The target is a NifU family protein from an Erysipelotrichaceae bacterium.

Target sequence: MSDVVERIEYTINKIKPYIQRDGGNVEFVKFENGIVTVRMHGACIGCPNLNFTLTEGIEALLMDEVPEVKGVVLDNSQ

Starting nanobody, numbered sequentially along the chain: QVQLVESGGGLVQPGGSLRLSCVDSRSSSHALFMNWYRQAPGKERELVAALIFDLLTRYADSVKGRFTISRDNAKNTVYLQMRDLKPEDTAVYYCNLVSLSFGDNGPWGQGTQVTVSS

Folding the sequences together gives this model.
Amino acid sequence: MSDVVERIEYTINKIKPYIQRDGGNVEFVKFENGIVTVRMHGACIGCPNLNFTLTEGIEALLMDEVPEVKGVVLDNSQ
Amino acid sequence: QVQLVESGGGLVQPGGSLRLSCVDSRSSSHALFMNWYRQAPGKERELVAALIFDLLTRYADSVKGRFTISRDNAKNTVYLQMRDLKPEDTAVYYCNLVSLSFGDNGPWGQGTQVTVSS
Repeated sequence: MSDVVERIEYTINKIKPYIQRDGGNVEFVKFENGIVTVRMHGACIGCPNLNFTLTEGIEALLMDEVPEVKGVVLDNSQ
Repeated sequence: QVQLVESGGGLVQPGGSLRLSCVDSRSSSHALFMNWYRQAPGKERELVAALIFDLLTRYADSVKGRFTISRDNAKNTVYLQMRDLKPEDTAVYYCNLVSLSFGDNGPWGQGTQVTVSS
């Protein structure tokens, strides 16, 4: 439980500098039923490649490093 | 507008090696993804290798163990090192950079031709 969440957070923290360099930010929200929920902030909201970055970048890396992860979604709350 | 220049292609015998280069002449990108695609005659363009966040590499099954993608940040250059080349690797190779605000479906450059023939 906490071991999986710790590994997820570790991986997201590695990604964060790259997203920040491109003007955005990413935060871990929760992990439920194999699905990681993240929140994206900053200039990247509305960016044309947000969904591509989520799936082909963040999701791909998380699934590679944390086998328990089955997918990544955006937090629909503010 | 991103301007990418691919180079390093050529004619090589089976089993040979080539290193492709992709230079971003604008030095503009905070790119999150650096990709190599290839397109053989009569086939669709396919992803060959990707460098994601400088943390994860992905390869097409047909090139795993033979191709290596890498980046030299000081030169704004992405490389595709190809080893043990086979006739089925014959194609035009294209590079592509993706960021949050620009990238992947933009205009394709001329690419660099790789021909593997005895």

All structures here are computed rather than measured, and every verdict on binding is a prediction drawn from a modelled interface.

What does F53S/D54S do to the binder's CDR2? F53 lies against the target's helical residues I15, Y18, G57 and I58, and D54 also touches Y18.

Prediction: The design is a far poorer predicted binder, so the starting nanobody remains the incumbent, the best so far. The complex cannot be modelled reliably. Serine probably cannot fill the ring's hydrophobic site, although D54S may share the blame.

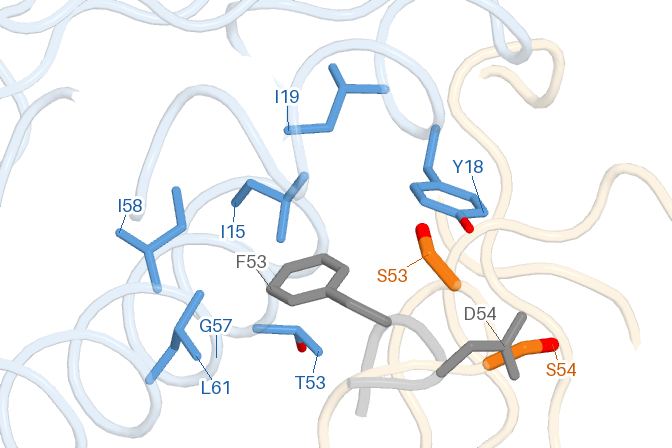
F53S/D54S near target I15, Y18, G57 and I58, with old side chains gray, new ones orange and target residues blue. Here and below, any dashes link polar atoms that lie close in one sampled model; the discussion ignores those that don't recur across predictions.

How does S28D/F33I/M34K/F102H fare? In CDR1, S28 and M34 make no lasting contact, while F33 covers target F52, T53, E56 and G57. In CDR3, the backbone of F102 hydrogen-bonds to target N49.

Prediction: This is expected to be a stronger binder and becomes the incumbent. I33 keeps the same partners except target T53, H102 only grazes target N49, and D28 and K34 stay out of contact. A smaller side chain at 33 may sit more comfortably against the helix, but its effect is not isolated.

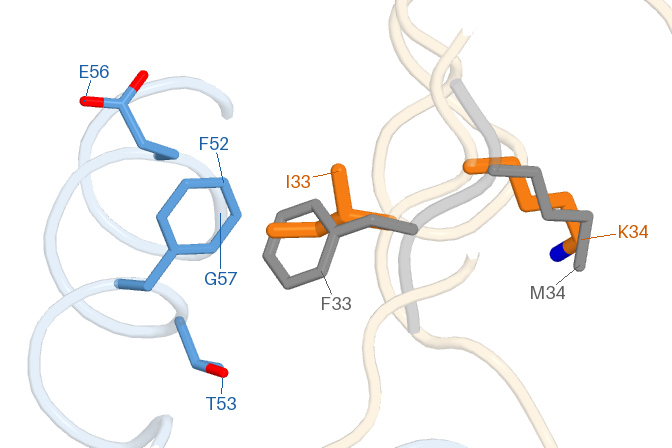
F33I/M34K with target F52, T53, E56 and G57.

What about T57A/G106P, in CDR2 and CDR3, where neither original residue steadily touches the target?

Prediction: The pair is predicted to be helpful and is carried forward. Neither new residue engages the target, but elsewhere binder L32 reaches target I19 and binder S101 hydrogen-bonds to target D22, while binder L56 and L100 give up some contacts. Proline may stiffen CDR3 in a useful shape, though the alanine could also matter.

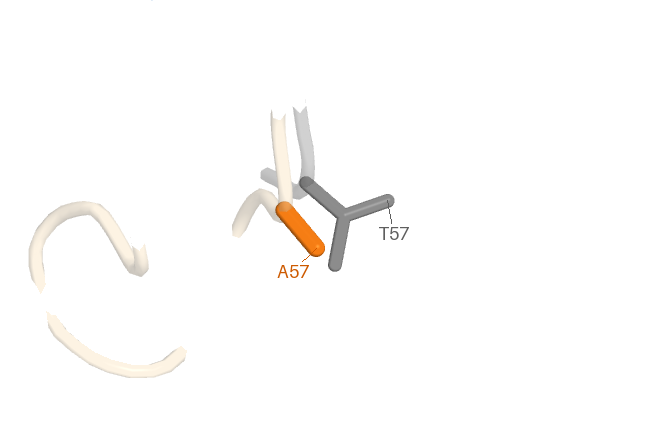
T57A, with no target residue near enough to draw.

What follows from H30D/L55N/L100V/N105Q? H30 rests against target R21 and L55 against target L61. L100 touches target N49, L50 and T53, with a backbone hydrogen bond to D22, and binder N105 hydrogen-bonds to target N49.

Prediction: A much weaker binder is expected. D30 forms a salt bridge with target R21 but sits near the like charge of target D22. V100 touches target C44 and T53 and lacks the backbone bond. N55 and Q105 keep their partners, Q105 without the hydrogen bond. Repulsion and lost bonds plausibly outweigh the salt bridge.

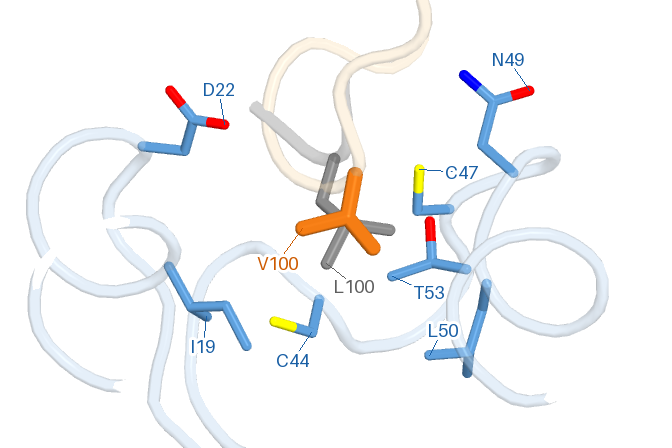
L100V among target D22, C44, N49, L50 and T53.

How do the aromatic rings of L32Y/L56F perform? L32 in CDR1 meets target Y18, I19 and D22, and L56 in CDR2 meets target L61 and D64.

Prediction: They are predicted to be very harmful. Both rings keep those partners, and Y32 adds a hydrogen bond to target T53. However, binder I33 loses target E56, and binder N105 loses its bond to target N49. The extra bulk may displace neighbouring loops.

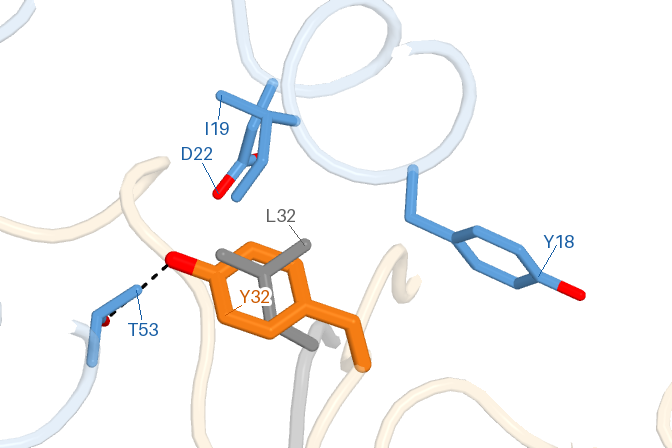
L32Y beside target Y18, I19, D22 and T53.

What if I33F/K34M restores the original residues in CDR1? I33 touches target F52, E56 and G57, while K34 has no steady partner.

Prediction: The result is a poorer predicted binder, and I33 and K34 stay. F33 regains target T53, but binder L32 leaves target I19 and D22, and binder S101 loses a hydrogen bond to D22. The ring may gain its contact at its neighbours' expense, although position 34 changes too.

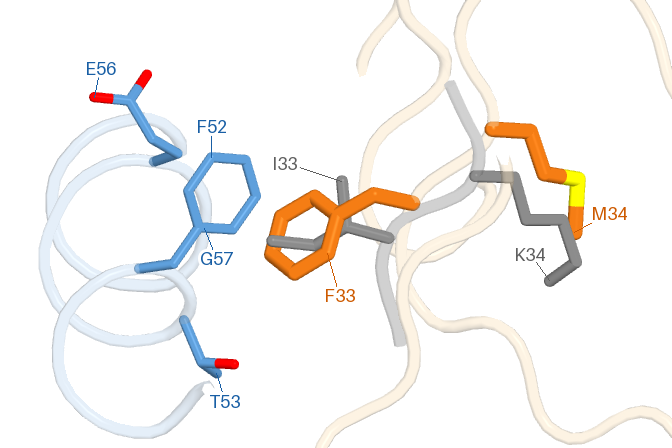
I33F/K34M with target F52, T53, E56 and G57.

Where does I33R/L55I/L56K/S101V lead? I33 lies by target F52, E56 and G57. Both leucines touch target L61, L56 also meets target D64, and S101 hydrogen-bonds to target D22.

Prediction: The design is expected to be a much weaker binder. R33 and K56 form salt bridges with target E56 and D64 respectively, and I55 adds target K14, but V101 touches target D22 without hydrogen bonding. Charges are costly to strip of water, so the bridges may not repay the loss of hydrophobic side chains and serine's bonds.

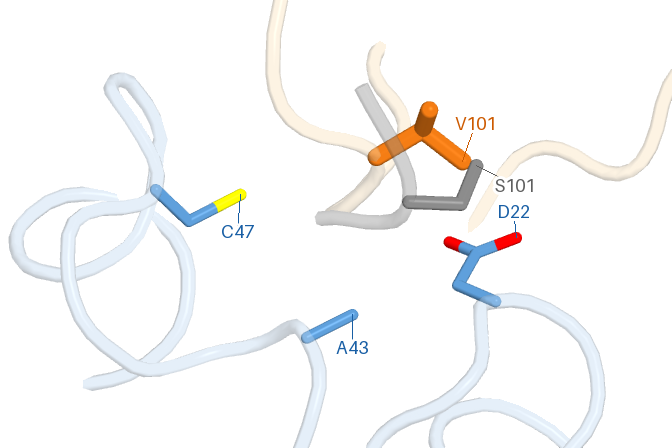
S101V near target D22, A43 and C47.

What is the effect of A31P/N105Y? A31 in CDR1 has no regular contact, and N105 in CDR3 hydrogen-bonds to target N49.

Prediction: This is a better predicted binder and the new incumbent. Y105 trades the hydrogen bond for contact with target P48, and binder L55 gains target Y18. Aromatic rings often lie favorably against proline, which may explain the gain. P31 stays off the target but could contribute by steadying CDR1.

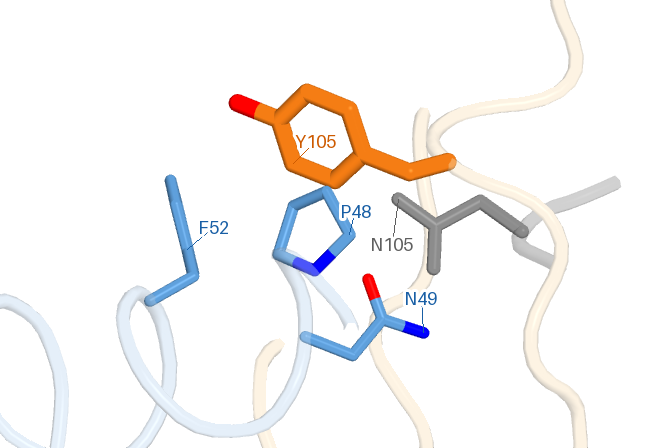
N105Y with target P48, N49 and F52, the old binder laid onto the new pose.

What happens with L32Y/I33V/F53V/S99E? L32 and F53 share target Y18 and I19, while I33 and F53 share target G57. S99 hydrogen-bonds to target D22 and, through its backbone, to N49.

Prediction: The set is predicted to be very harmful, and no trustworthy arrangement of the complex emerges. Shrinking binder F53 may leave a hollow, and E99 may repel target D22, but there are no contacts to confirm either idea.

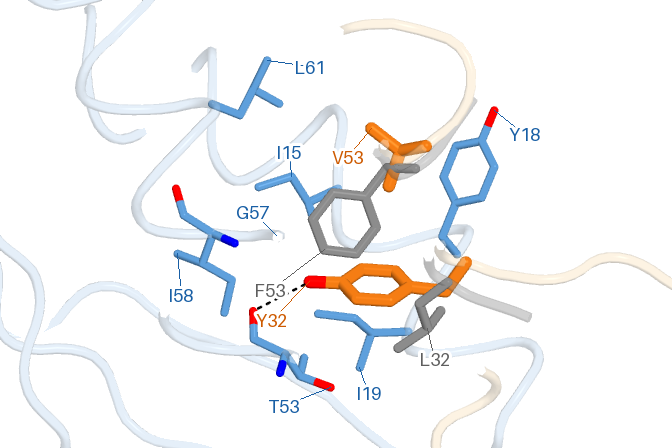
L32Y/F53V with target I15, Y18, I19, G57 and I58.

And S99Y/S101N, which replaces two CDR3 serines that hydrogen-bond to target D22?

Prediction: A weaker binder is expected. Y99 keeps the backbone bond to target N49 but loses the bond to D22. N101 bonds to the backbone of target D22 and touches C47. Small hydroxyl groups probably suit this aspartate better than larger polar side chains do.

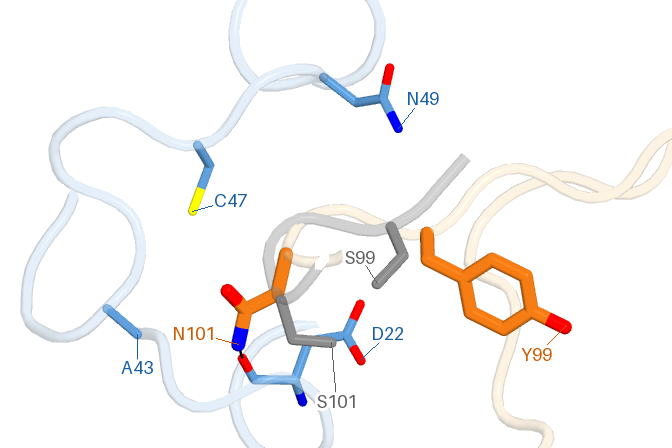
S99Y/S101N near target D22, A43, C47 and N49.

How does I52K/Y105F compare with the incumbent? I52 in CDR2 sits over target G57, and Y105 leans on target P48.

Prediction: It is a far poorer predicted binder. K52 forms a salt bridge with target E56, bonds to its backbone and touches A60. Yet target G57 loses contact with binder positions 52 and 33, F105 has no steady partner, and binder S99 loses its bond to target D22. The charge pair seems a poor exchange for that close fit.

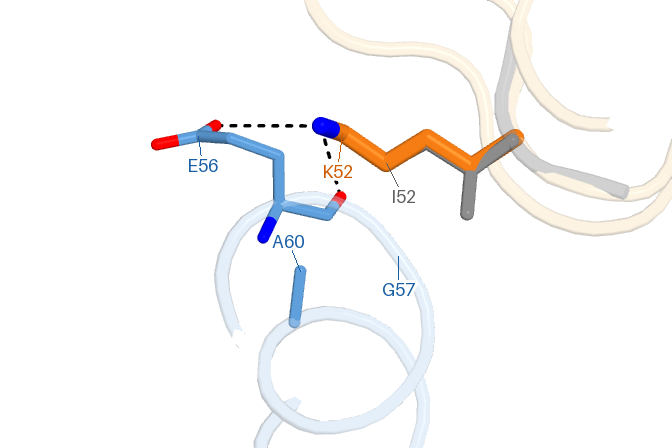
I52K beside target E56, G57 and A60.

What comes of L56F/L100F? L56 touches target L61 and D64, while L100 touches target L50 and makes a backbone hydrogen bond to D22.

Prediction: These mutations are predicted to be very harmful. F100 keeps its partners and adds target I19, M40 and T53. F56 keeps its own, but binder L55 loses target L61. The contacts do not readily explain so large a drop, though L56F also appears in an earlier design that fares badly.

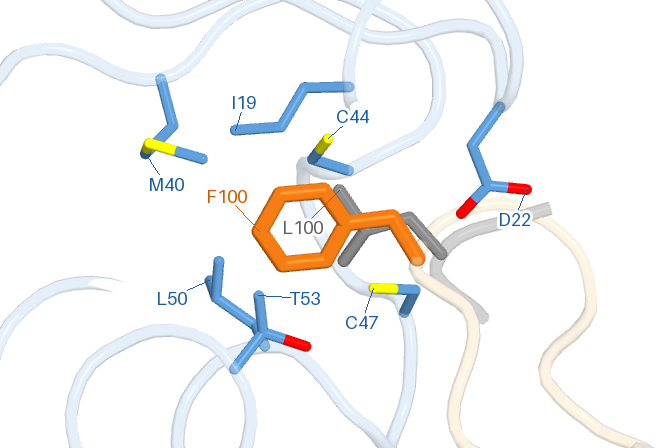
L100F among target I19, D22, M40, L50 and T53.

What does N35W/D54Y bring? N35 in CDR1 only brushes target F52, and D54 rests against target Y18.

Prediction: The design is expected to be a far weaker binder. W35 contacts target F52 and E56, and Y54 stays on target Y18. Meanwhile binder I33 loses F52, and binder F53 and L55 lose Y18. The new rings may crowd out residues that already cover these target aromatics.

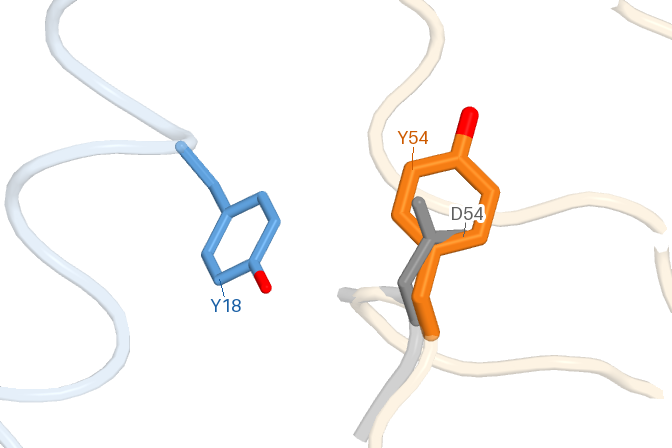
D54Y next to target Y18.

What if I33F/Y105N brings back these starting residues? I33 meets target F52, E56 and G57, and Y105 meets target P48.

Prediction: A much poorer predicted binder results. F33 again adds target T53, while N105 only skims target N49. Binder L32 and S99 lose their hold on target D22. This fits the earlier support for I33 and Y105 without separating their contributions.

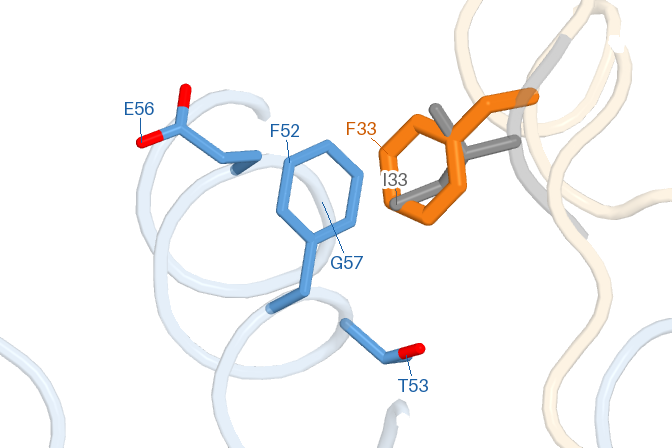
I33F with target F52, T53, E56 and G57.

How does L55H/S99L turn out? L55 spans target Y18 and L61, and S99 hydrogen-bonds to target D22 and N49.

Prediction: The pair is predicted to be strongly harmful. H55 makes only glancing contact with target K14, Y18 and L61, and L99 retains just the backbone bond to target N49. Each is probably mismatched, with a polar ring at a hydrophobic patch and a hydrocarbon beside a charge.

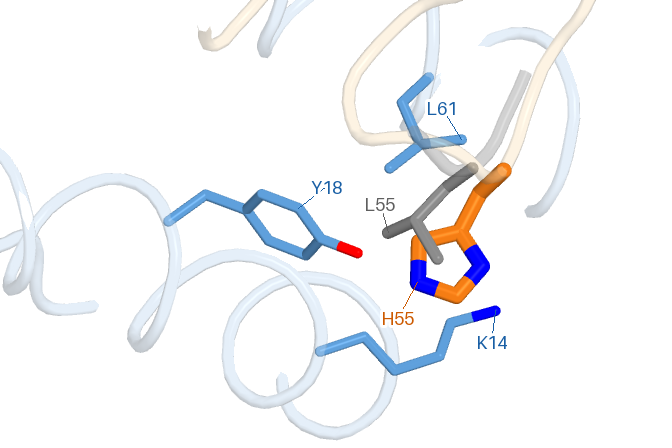
L55H near target K14, Y18 and L61.

What does trimming CDR2 with I52V/L56V do? I52 touches target G57, and L56 touches target L61 and D64.

Prediction: A far weaker binder is expected. V52 still meets target G57, but V56 no longer reaches target D64, and binder L55 slips off target L61. Both sites remain hydrophobic, so the likely problem is reach or shape.

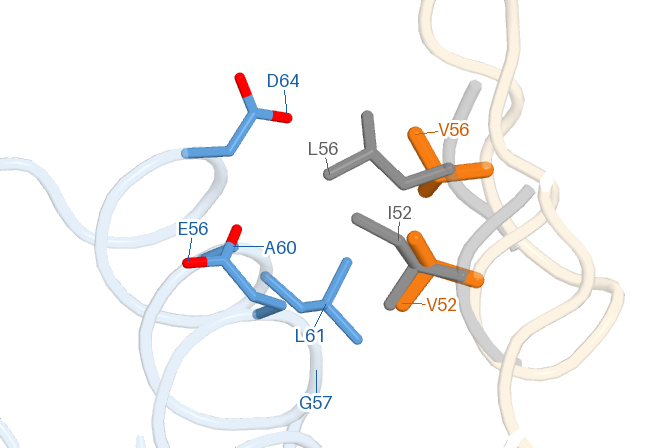
I52V/L56V with target G57, A60, L61 and D64.

What about L32I/S101H? L32 lies against target Y18, I19 and D22, and S101 hydrogen-bonds to that same aspartate.

Prediction: This is a much poorer predicted binder. I32 keeps target Y18 but exchanges I19 and D22 for T53. H101 bonds to the backbone of target D22 and touches A43, while binder S99 loses its bond to D22. Earlier branching at 32 and more bulk at 101 may both disturb the fit around the aspartate.

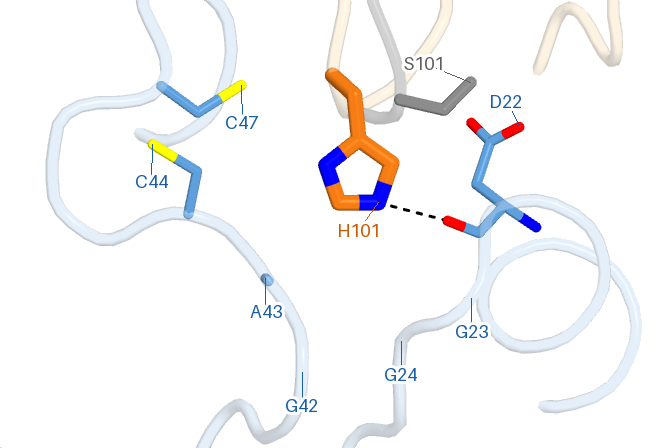
S101H near target D22, A43, C44 and C47.

How does N35F/S101Y/D104N/Y105Q fare? N35 grazes target F52, S101 hydrogen-bonds to target D22, the backbone of D104 bonds to target N49, and Y105 touches target P48.

Prediction: The combination is predicted to be harmful, and the incumbent stands. F35 and N104 contact target F52, Y101 lies against target D22 and C47, and Q105 has no steady partner. The new contacts apparently fail to make up for the lost hydrogen bonds and the ring at 105.

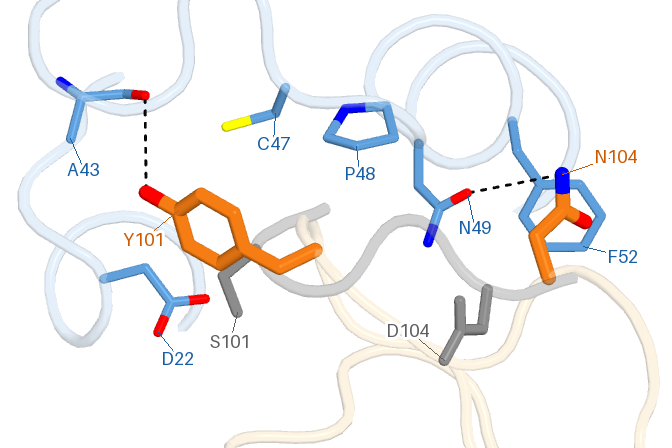
S101Y/D104N with target D22, C47, N49 and F52, the old binder laid onto the new pose.

The best design overall carries S28D/A31P/F33I/M34K/T57A/F102H/N105Y/G106P. It is a far better predicted binder than the start, and its interface is modelled with confidence.

Final sequence: QVQLVESGGGLVQPGGSLRLSCVDSRSDSHPLIKNWYRQAPGKERELVAALIFDLLARYADSVKGRFTISRDNAKNTVYLQMRDLKPEDTAVYYCNLVSLSHGDYPPWGQGTQVTVSS

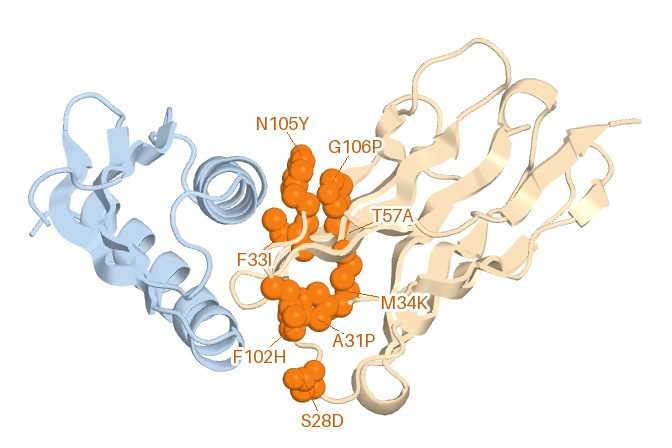
The final complex, with the target pale blue, the binder pale orange and side chains that differ from the start as orange spheres.

Against this target, the predictions favor a closely fitted hydrophobic surface over the helices. That means an aromatic binder F53 against target I15, Y18, I19, G57 and I58, surrounded by medium-sized aliphatic residues. Binder L32 covers target Y18 and I19, binder I33 and I52 cover target G57, and binder L55 and L56 cover target L61.

In CDR3, they favor small hydroxyl side chains at 99 and 101 for target D22, leucine at 100, backbone hydrogen bonds to target N49, and tyrosine at 105 against target P48. Prolines at binder positions 31 and 106 accompany gains without touching the target. Since the mutations come in groups, each single preference is an inference.

The predictions argue against enlarging or shortening the aliphatic residues, trading them for salt bridges, crowding target Y18 and F52 with extra rings, or replacing the CDR3 serines. A new contact often comes at the cost of those its neighbours already make.